The binder covers a mixed patch of the target: strands and loops dotted with lysines, a few acidic residues among them, and a small, mostly nonpolar loop that includes a proline. The target is a Cna B-type domain-containing protein from Bacillus, and the sequence shown may be only one domain of it. Every structure and every binding effect described here was computed, not measured in a laboratory.

Target sequence: PVAGYESKVSGTDITNTKVAKLTVEGTKTWNDNQATDRPSSIKVDLLQNGKVVDIKEVTAETNWKYTFEKLQAYDAEGKAYKYGVKEQPVAGYESKVKGYDITNTKVGET

Starting design, a 90-residue minibinder: LSLFEAFMEELRAIFQNFIGMVGYDFDQMQKLRKKAAAVKASGKSKKKKKKELRQLRQQFRSVMRQLYDDIPDFFADIREALAAYRAALQ

Folding the sequences together gives this model.
């Protein structure tokens, strides 16, 4: 990520906002032996300091890759944000997230 | 010291992040419980209800797995922060 700063003037206040930008990206992998009932899309929640701040739909159109771009690296006090991802539950699959990479393994027999 | 303050802030961020990641999992569990209640209360056939409830139980297990995985991730973050702090003190 490349770090930068912006200055803002509002009334009598002058604020220097740290506007470093970073990218969170990852790959969705399916461990389901090419199941014909694989969902056509899944949703990835982006968490910033543990709070959901964005959601992306991930499909085969992007080869099951997803990206959250131009994310703020620092809060208003200059402290670094921590980003994480979670997959919204998918019927018939167990989700494992490692870093920003998500693997769904098909839950076998019923 | 500036190094110590940075380390303490990293720990604070790790704890805040962990609490939120666990909170997400509990929110998902709550949503799944509500969906299950709605299925039980619906006018759907017994067969359809049984299938949908089975699918919700599978989703619930997956969310519990994610919750369980948050714990080793939390400790890995702590270990990394400690290693970085010790390296900076060299």
């Amino acid at each position: 990520p490349v770090a930068g700063y912006e200055s803002k003037v509002s009334g009598t206040d002058i604020t220097n906002t740290k506007v470093a930008k970073l990218t969170v990206e990852g790959t969705k992998t399916w461990n389901d032996n090419q199941a014909t009932d694989r969902p056509s899309s899944i949703k990835v929640d982006l968490l910033q300091n543990g709070k959901v701040v964005d959601i992306k739909e991930v499909t085969a159109e992007t080869n099951w890759k997803y990206t959250f771009e131009k994310l703020q690296a620092y809060d208003a006090e200059g402290k670094a944000y921590k980003y994480g991802v979670k997959e919204q539950p998918v019927a018939g699959y167990e989700s494992k997230v490692k870093g920003y990479d998500i693997t769904n393994t098909k839950v076998g027999e019923t | 010291l500036s190094l110590f303050e940075a380390f303490m802030e990293e720990l604070r961020a790790i704890f805040q992040n962990f609490i939120g990641m666990v909170g997400y999992d509990f929110d998902q569990m709550q949503k799944l419980r509500k969906k299950a209640a709605a299925v039980k209360a619906s006018g759907k056939s017994k067969k359809k209800k049984k299938k949908e409830l089975r699918q919700l139980r599978q989703q619930f297990r997956s969310v519990m797995r994610q919750l369980y995985d948050d714990i080793p991730d939390f400790f890995a973050d702590i270990r990394e922060a400690l290693a970085a702090y010790r390296a900076a003190l060299q």

Two binder helices lay on this patch. On helix 1, E9 and E10 formed salt bridges with the target's K79 and K82, while Y24 packed among D45, L47, V52 and K86 of the target and hydrogen-bonded to D45. On helix 2, Q55, Q59 and V63 covered the target's P89–A91 loop, R65 paired with its E94, and D70 with its K86. Each candidate below was built on the working design, meaning the best so far. A candidate predicted to be better became the working design; otherwise its mutations were dropped.

The first candidate carried Q16D, N17I, I19E and K51R. Q16 had packed on the target's N49 and N17 on its K82; I19 and K51 had no steady contact with the target. For this variant, binding to the target probably deteriorated. D16 lost N49, whereas I17 reached both N49 and K82. The salt bridges from E9 and E10 also vanished, though the binder's D77 gained one with K82. Lost charge pairing may have contributed, but the four mutations cannot be separated.

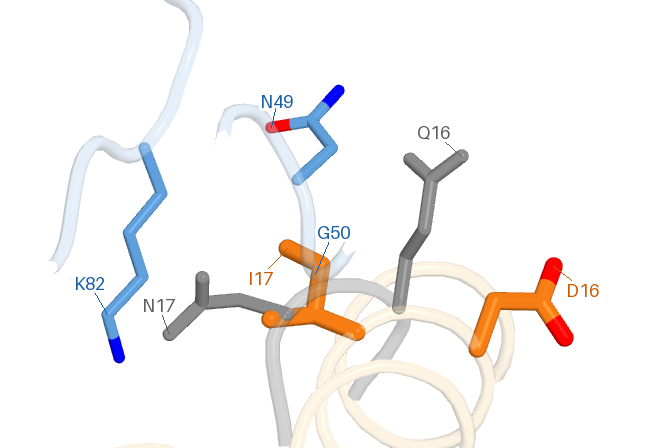
Close-up of Q16D and N17I beside the target's N49, G50 and K82, with old side chains in gray, new ones in orange and target residues in blue. In every panel, a dashed line is a polar contact in that particular model; the text counts only contacts that most of the models share.

The next candidate combined E10A, I14Q, Q58E and V63L. E10 had paired with the target's K82, which I14 also packed against; Q58 grazed G92 and V107, and V63 sat on P89. With these mutations made in the binder, predicted binding to the target went down. A10 touched nothing steadily, while Q14 hydrogen-bonded to K82, E58 packed on V107 and L63 stayed on P89. One plausible cost was the negative charge that alanine could not offer K82.

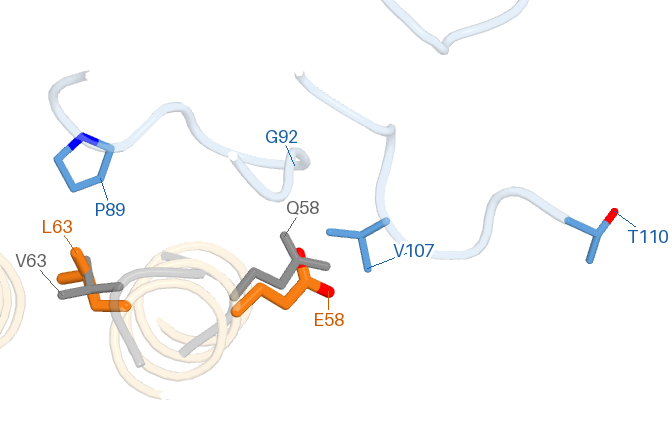
Close-up of Q58E and V63L with the target's P89, G92, V107 and T110.

Q16F and G20S came next. Q16 packed on the target's N49, and G20 lightly touched L47 and G50. With this pair, the predicted hold of the binder on the target loosened. F16 still packed on N49 and S20 now packed on G50, so the direct contacts do not explain the result. Elsewhere, I14 let go of K82 and S62 lost its hydrogen bond to the backbone of S95, even as R54 gained a salt bridge with the target's E109.

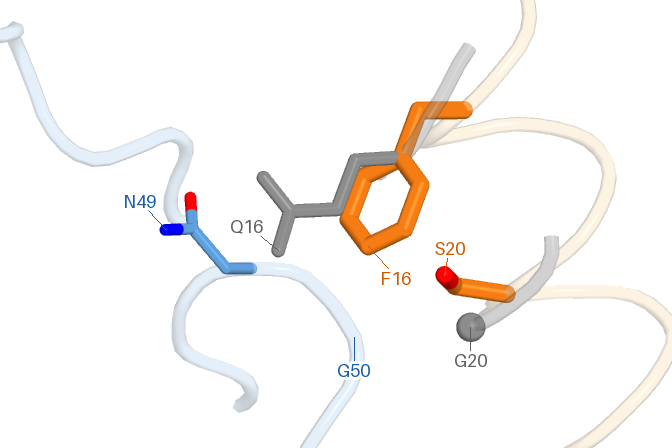
Close-up of Q16F and G20S with the target's N49 and G50.

The fourth candidate held E10S, M21Q, Q59W and S62T. E10 paired with the target's K82, M21 packed on L47 and K86, Q59 spanned P89, V90 and A91, and S62 hydrogen-bonded to the backbone of S95. Under these four mutations, predicted affinity for the target went down by a large margin. S10 lost K82, Q21 kept K86 but not L47, W59 kept only P89, and T62 bonded to the backbone of Y93 instead. A polar side chain in place of M21 may have suited L47 poorly, though nothing here isolates it.

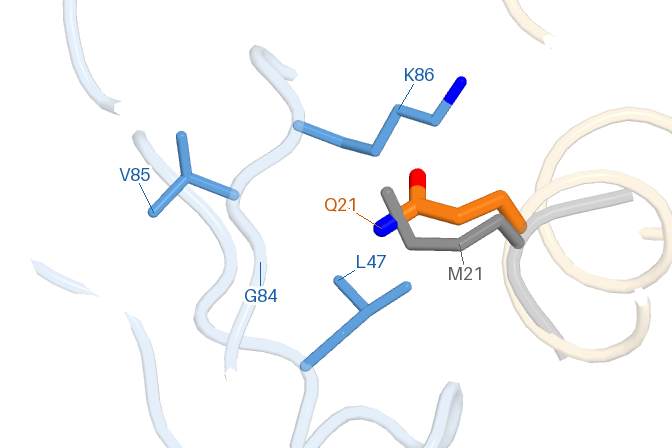
Close-up of M21Q with the target's L47, G84, V85 and K86.

Two of those positions returned with different residues, as M21L and Q59L. The old side chains were again M21, on the target's L47 and K86, and Q59, across P89, V90 and A91. By prediction, the pair rendered the binder neither clearly more nor clearly less potent at binding the target, and the working design stayed as it was. L21 kept K86, and L59 kept all three loop residues, although S62 lost its bond to the backbone of S95. Leucine is nonpolar, which probably suited both places.

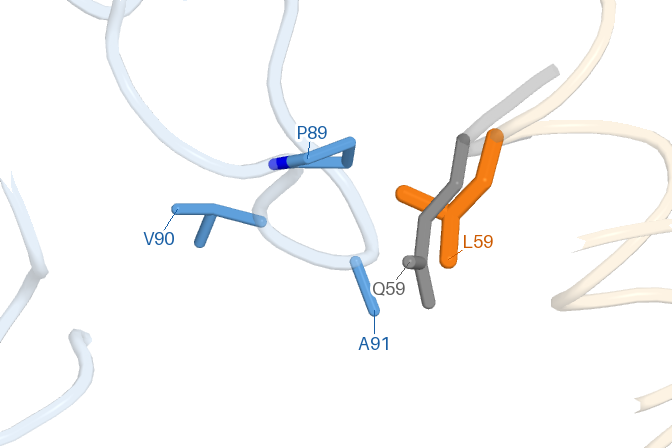
Close-up of Q59L with the target's P89, V90 and A91.

A13R, I14W, G20T and Q66H followed. A13 and I14 both packed on the target's K82, G20 grazed L47 and G50, and Q66 lightly touched K86, E87 and S95. The interaction predicted for this variant lost a great deal of strength against the working design. The model could not place the complex reliably, so there are no new contacts to interpret. Three of the four replacements were much bulkier than what they replaced, and crowding is one possibility.

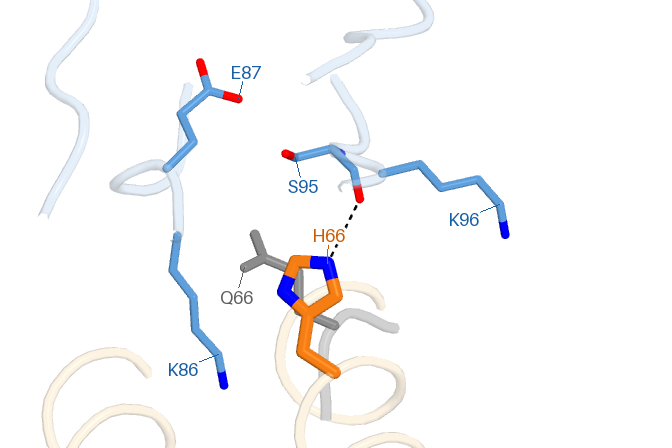
Close-up of Q66H with the target's K86, E87, S95 and K96.

Another four-part candidate brought E9Y, D25H, Q58H and D70G. E9 packed on and paired with the target's K79, D25 and D70 both formed salt bridges with K86, and Q58 grazed G92 and V107. For this variant, binding to the target probably deteriorated sharply. Again the predicted complex was too uncertain for its contacts to be read. What is certain is that three acidic residues facing lysines had gone, a plausible cause of the drop.

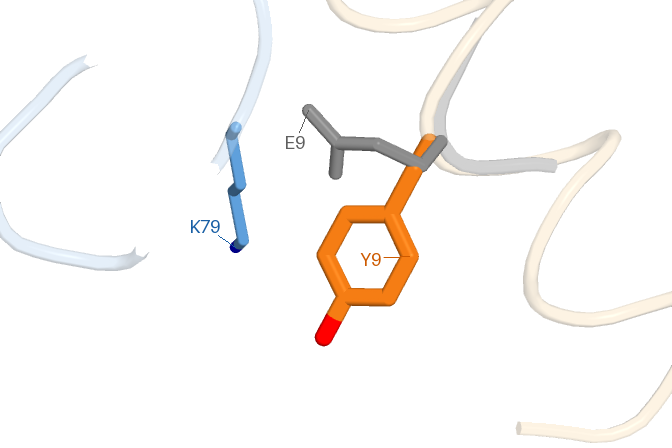
Close-up of E9Y near the target's K79, with the variant laid onto the earlier design's pose.

E10D, Q16N, N17W and Q58N were then tried together. E10 paired with the target's K82, N17 packed on that same lysine, Q16 packed on N49, and Q58 only brushed G92 and V107. With these mutations made, predicted binding to the target went down. W17 covered both N49 and K82, and N58 packed on V107, but N16 barely reached N49 and D10 lost K82. Aspartate keeps glutamate's charge on a shorter side chain, which may be why the pairing failed.

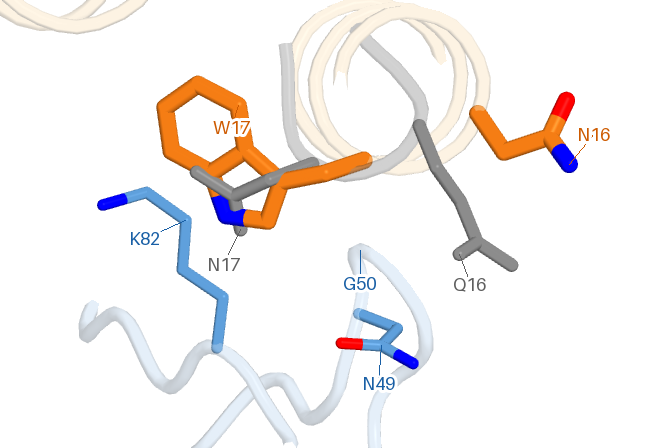
Close-up of Q16N and N17W with the target's N49, G50 and K82.

The following candidate had two mutations, E9A and D69N. E9 packed on and paired with the target's K79, and D69 lightly touched K96. With them, the binder's predicted hold on the target loosened. A9 no longer met K79 at all, while N69 brushed K96 and V97. E10's salt bridge with K82 and R65's packing on E94 also went. Alanine offered K79 neither a charge nor much side chain to rest against, a likely part of the loss.

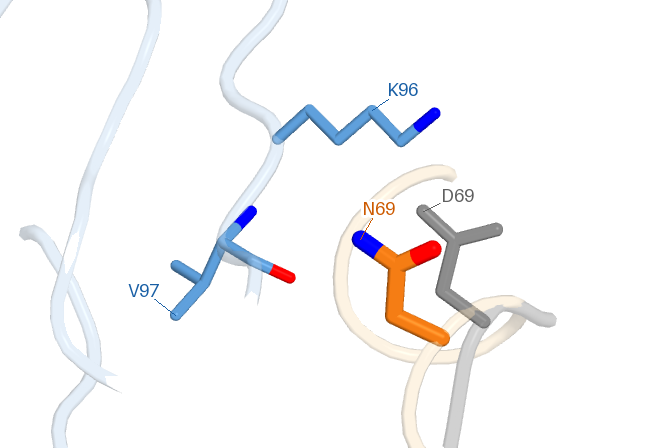
Close-up of D69N with the target's K96 and V97.

Next came Q16R, M21E, Q66M and D70E. Q16 packed on the target's N49, M21 on L47 and K86, Q66 had light contacts with K86, E87 and S95, and D70 paired with K86. Under this set, predicted affinity for the target fell far. E70 kept the salt bridge with K86, but R16, E21 and M66 each made only glancing contacts, and E9 lost its pairing with K79. A charged side chain at position 21 probably sat badly beside nonpolar L47.

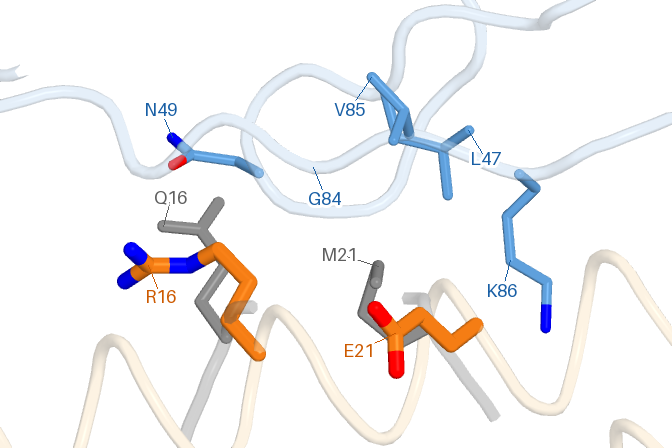
Close-up of Q16R and M21E with the target's L47, N49, G84, V85 and K86.

Q28D and Q59N came as a pair. Q28 barely met the target's P89, while Q59 packed on P89, V90 and A91. Together they rendered the binder less potent, by prediction, at binding the target. D28 did pack on P89, but N59 only skimmed the loop, V63 lost P89, and E10 lost K82. Asparagine is shorter than glutamine, so it may have covered the loop less well.

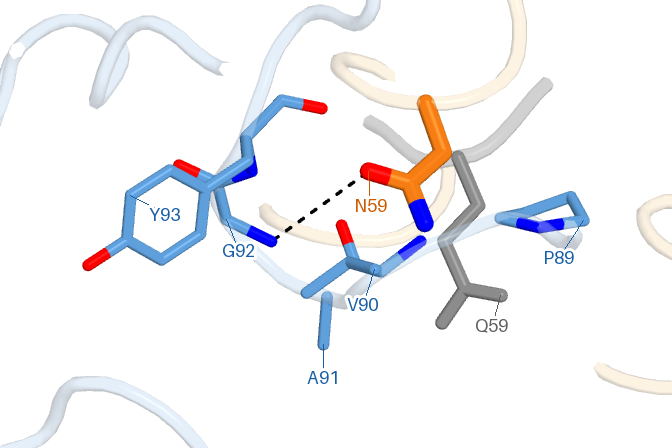
Close-up of Q59N with the target's P89, V90, A91, G92 and Y93.

The next candidate joined G20M, Q58W, R61K and D70E. G20 grazed the target's L47 and G50, Q58 grazed G92 and V107, R61 grazed V107, and D70 paired with K86. The predicted interaction roughly kept the strength of the working design, which was retained. The pose shifted: M20 packed on L47, G50, K82, Y83 and G84, W58 packed on A91 and bonded to E109, K61 bonded to the backbone of T110, and E70 still paired with K86. E9 and E10 lost their lysines, so the gains may have offset the losses.

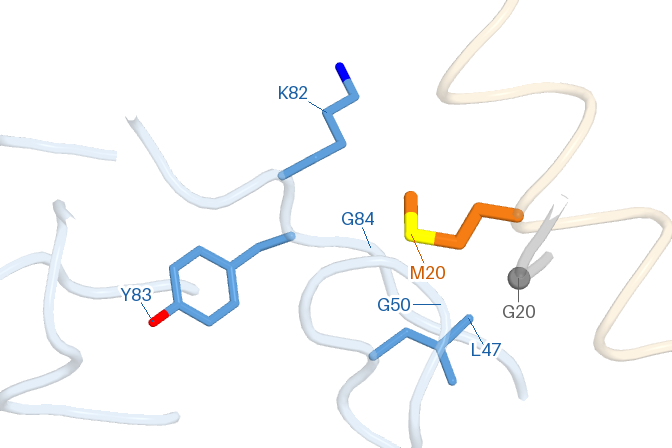
Close-up of G20M with the target's L47, G50, K82, Y83 and G84.

E9Q, R12K, N17Y and Q55E were introduced together. E9 paired with the target's K79, R12 lay near that same lysine with like charge, N17 packed on K82, and Q55 packed on A91. For this variant, binding to the target probably persisted about unchanged, and the working design stood. Q9 kept only a light touch on K79, K12 moved clear of it, E55 held A91, and Y17 spread over N49, K82, Y83 and G84. Tyrosine's larger surface may have made up for the salt bridges lost by E9 and E10.

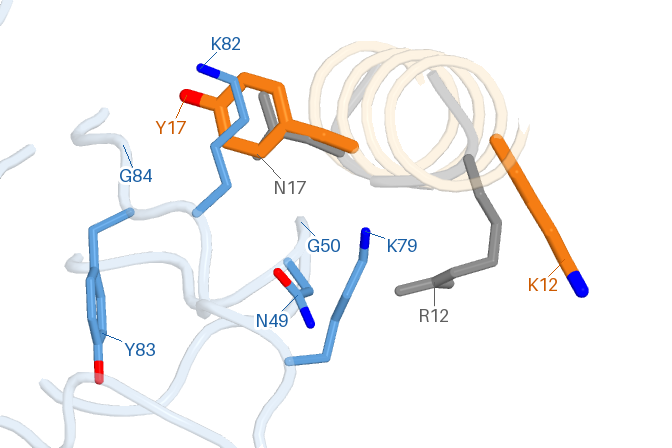
Close-up of R12K and N17Y with the target's N49, G50, K79, K82, Y83 and G84.

Then came Q28F and D73E. Q28 barely met the target's P89, and D73 had no steady contact with the target. With both made in the binder, predicted binding to the target went up, and the pair was carried forward. F28 packed on Q88 and P89, while E73 packed on K98 and hydrogen-bonded to the backbone of G99. R65 exchanged its salt bridge with E94 for a place near like-charged K96. An aromatic ring against proline is a favorable nonpolar match and may have helped, though E73 arrived at the same time.

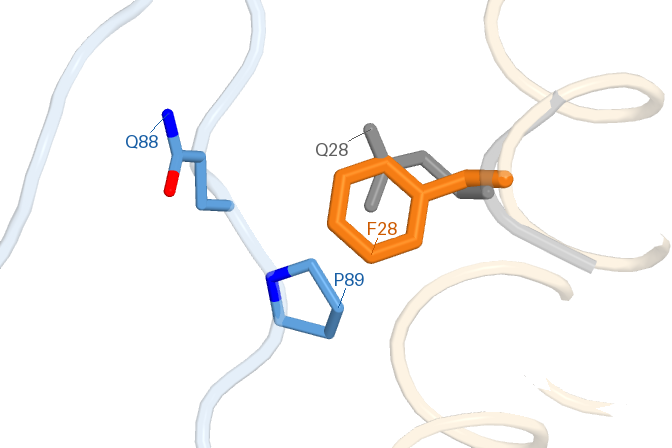
Close-up of Q28F with the target's Q88 and P89.

On this new working design, G20N and L32Y were tested. G20 still only grazed the target's L47 and G50, and L32 touched nothing steadily. With these two, the predicted hold of the binder on the target loosened severely. Yet N20 bonded to the backbone of N49 and packed on G50 and K51, and Y32 packed on P89. The new contacts came as M21 lost L47 and Q16 lost N49, and that lost nonpolar contact may have mattered.

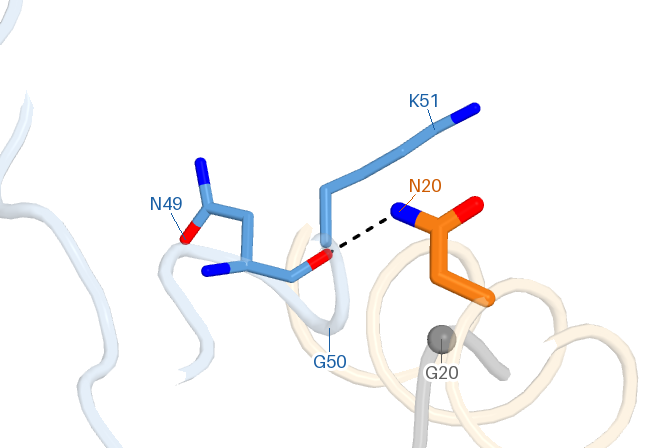
Close-up of G20N with the target's N49, G50 and K51.

Q16D and Q66S made up the next candidate. Q16 packed on the target's N49; Q66, by now better engaged, hydrogen-bonded to the backbone of E87 and packed on S95 and V97. Under the pair, predicted affinity for the target went down by a wide margin. D16 only brushed N49 and G50, and S66 bonded to K86 but gave up its former contacts. Serine's shorter side chain probably could not span the same ground. Q58 also lost A91 and G92.

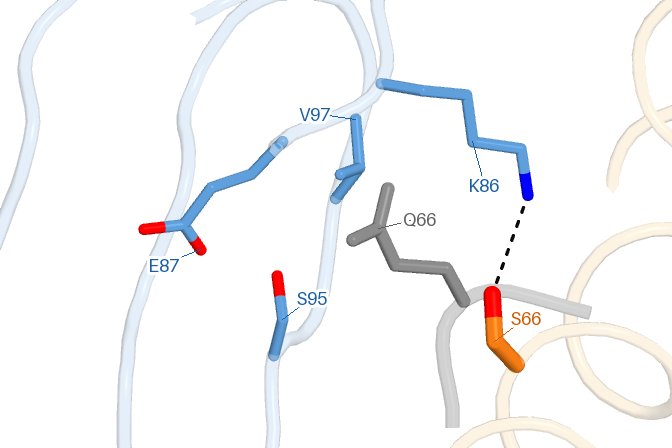
Close-up of Q66S with the target's K86, E87, S95 and V97.

The candidate after that carried N17Y and R61Y. N17 packed on the target's K82, and R61 brushed E94 and V107. The pair rendered the binder less potent, by prediction, at binding the target. Y17 packed on K82 and G84, but Y61 had no steady contact, M21 lost G84 and Q66 lost V97. R65 even recovered its salt bridge with E94, so the contacts account for the drop only in part.

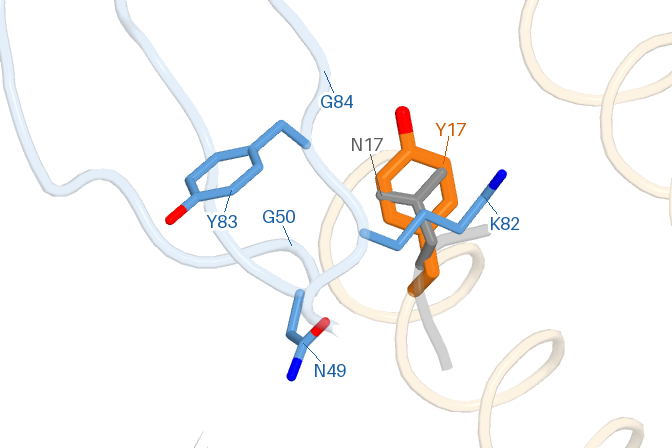
Close-up of N17Y with the target's N49, G50, K82, Y83 and G84.

A13S, Q16T, S62E and E73V were combined next. A13 lightly touched the target's K82, Q16 packed on N49, S62 packed on P89 and bonded to the backbone of Y93 and S95, and E73 packed on K98 and bonded to the backbone of G99. The predicted interaction gained strength over the working design, and all four mutations were carried forward. E62 packed on P89 and E94 and kept the bond to the backbone of S95. V73 touched nothing steadily, and T16 only brushed N49. New hydrogen bonds from N17, Q59 and R65 to the backbone of G50, P89 and S95 may have outweighed those losses.

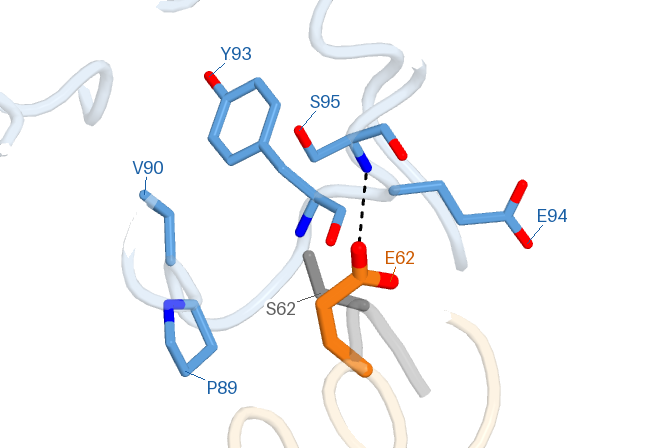
Close-up of S62E with the target's P89, V90, Y93, E94 and S95.

T16L, G20L, Y24N and R65Y were then placed on that design. T16 and G20 had slight contacts with the target's N49 and G50. Y24 packed on D45, L47, V52 and K86 and bonded to D45, while R65 packed on E94 and K96 and bonded to the backbone of S95. For this variant, binding to the target probably deteriorated drastically. No dependable arrangement emerged, so its contacts cannot be compared. Replacing Y24 removed a large aromatic side chain from the middle of the interface, one plausible reason among four mutations.

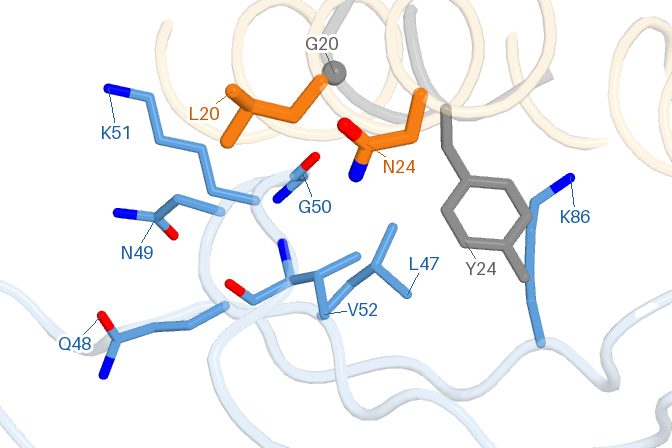
Close-up of G20L and Y24N near the target's L47, Q48, N49, G50, K51, V52 and K86, with the variant laid onto the earlier design's pose.

The best design overall was therefore the one carrying A13S, Q16T, Q28F, S62E and D73V relative to the start, and it was predicted to bind better than the starting design.

Final design: LSLFEAFMEELRSIFTNFIGMVGYDFDFMQKLRKKAAAVKASGKSKKKKKKELRQLRQQFREVMRQLYDDIPVFFADIREALAAYRAALQ

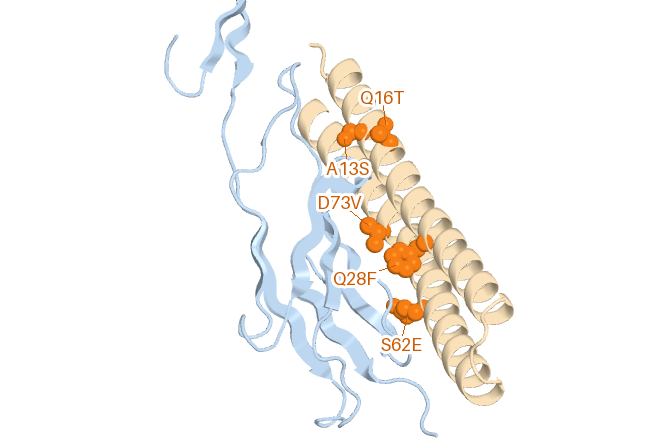
The whole final complex, with the target in pale blue, the binder in pale orange and the side chains that differ from the start as orange spheres.

What, then, does this target want from a binder? Around its L47 and K86, the predictions favor a nonpolar side chain at binder position 21, where methionine stayed and leucine was tolerated, while sets containing glutamine or glutamate fell far. Y24 fills the neighboring ground, and the one set that replaced it failed badly.

The target's lysines favor acidic partners: E10 for K82, D25 and D70 for K86, D69 for K96. Sets that changed E10 all fared worse, but its salt bridge also disappeared in two candidates that held level, so it looks helpful rather than indispensable. Glutamate at position 70 preserved the pairing with K86, with mixed overall results.

Over the P89–A91 loop, the predictions favor nonpolar contact and enough length: phenylalanine at position 28, valine at 63, and glutamine or leucine at 59. Asparagine and tryptophan at 59 both appeared in weaker candidates. Nearby, E62 and R65 reach the backbone of S95, and Q66 that of E87; every set that replaced Q66 fell far.

The edge near the target's N49 and G50 calls for caution. Larger residues at positions 17 and 20 often gained contacts without improving predicted binding, and at best held level. More contact is not automatically better. Since every candidate changed at least two residues, these are preferences to test one mutation at a time, not settled rules.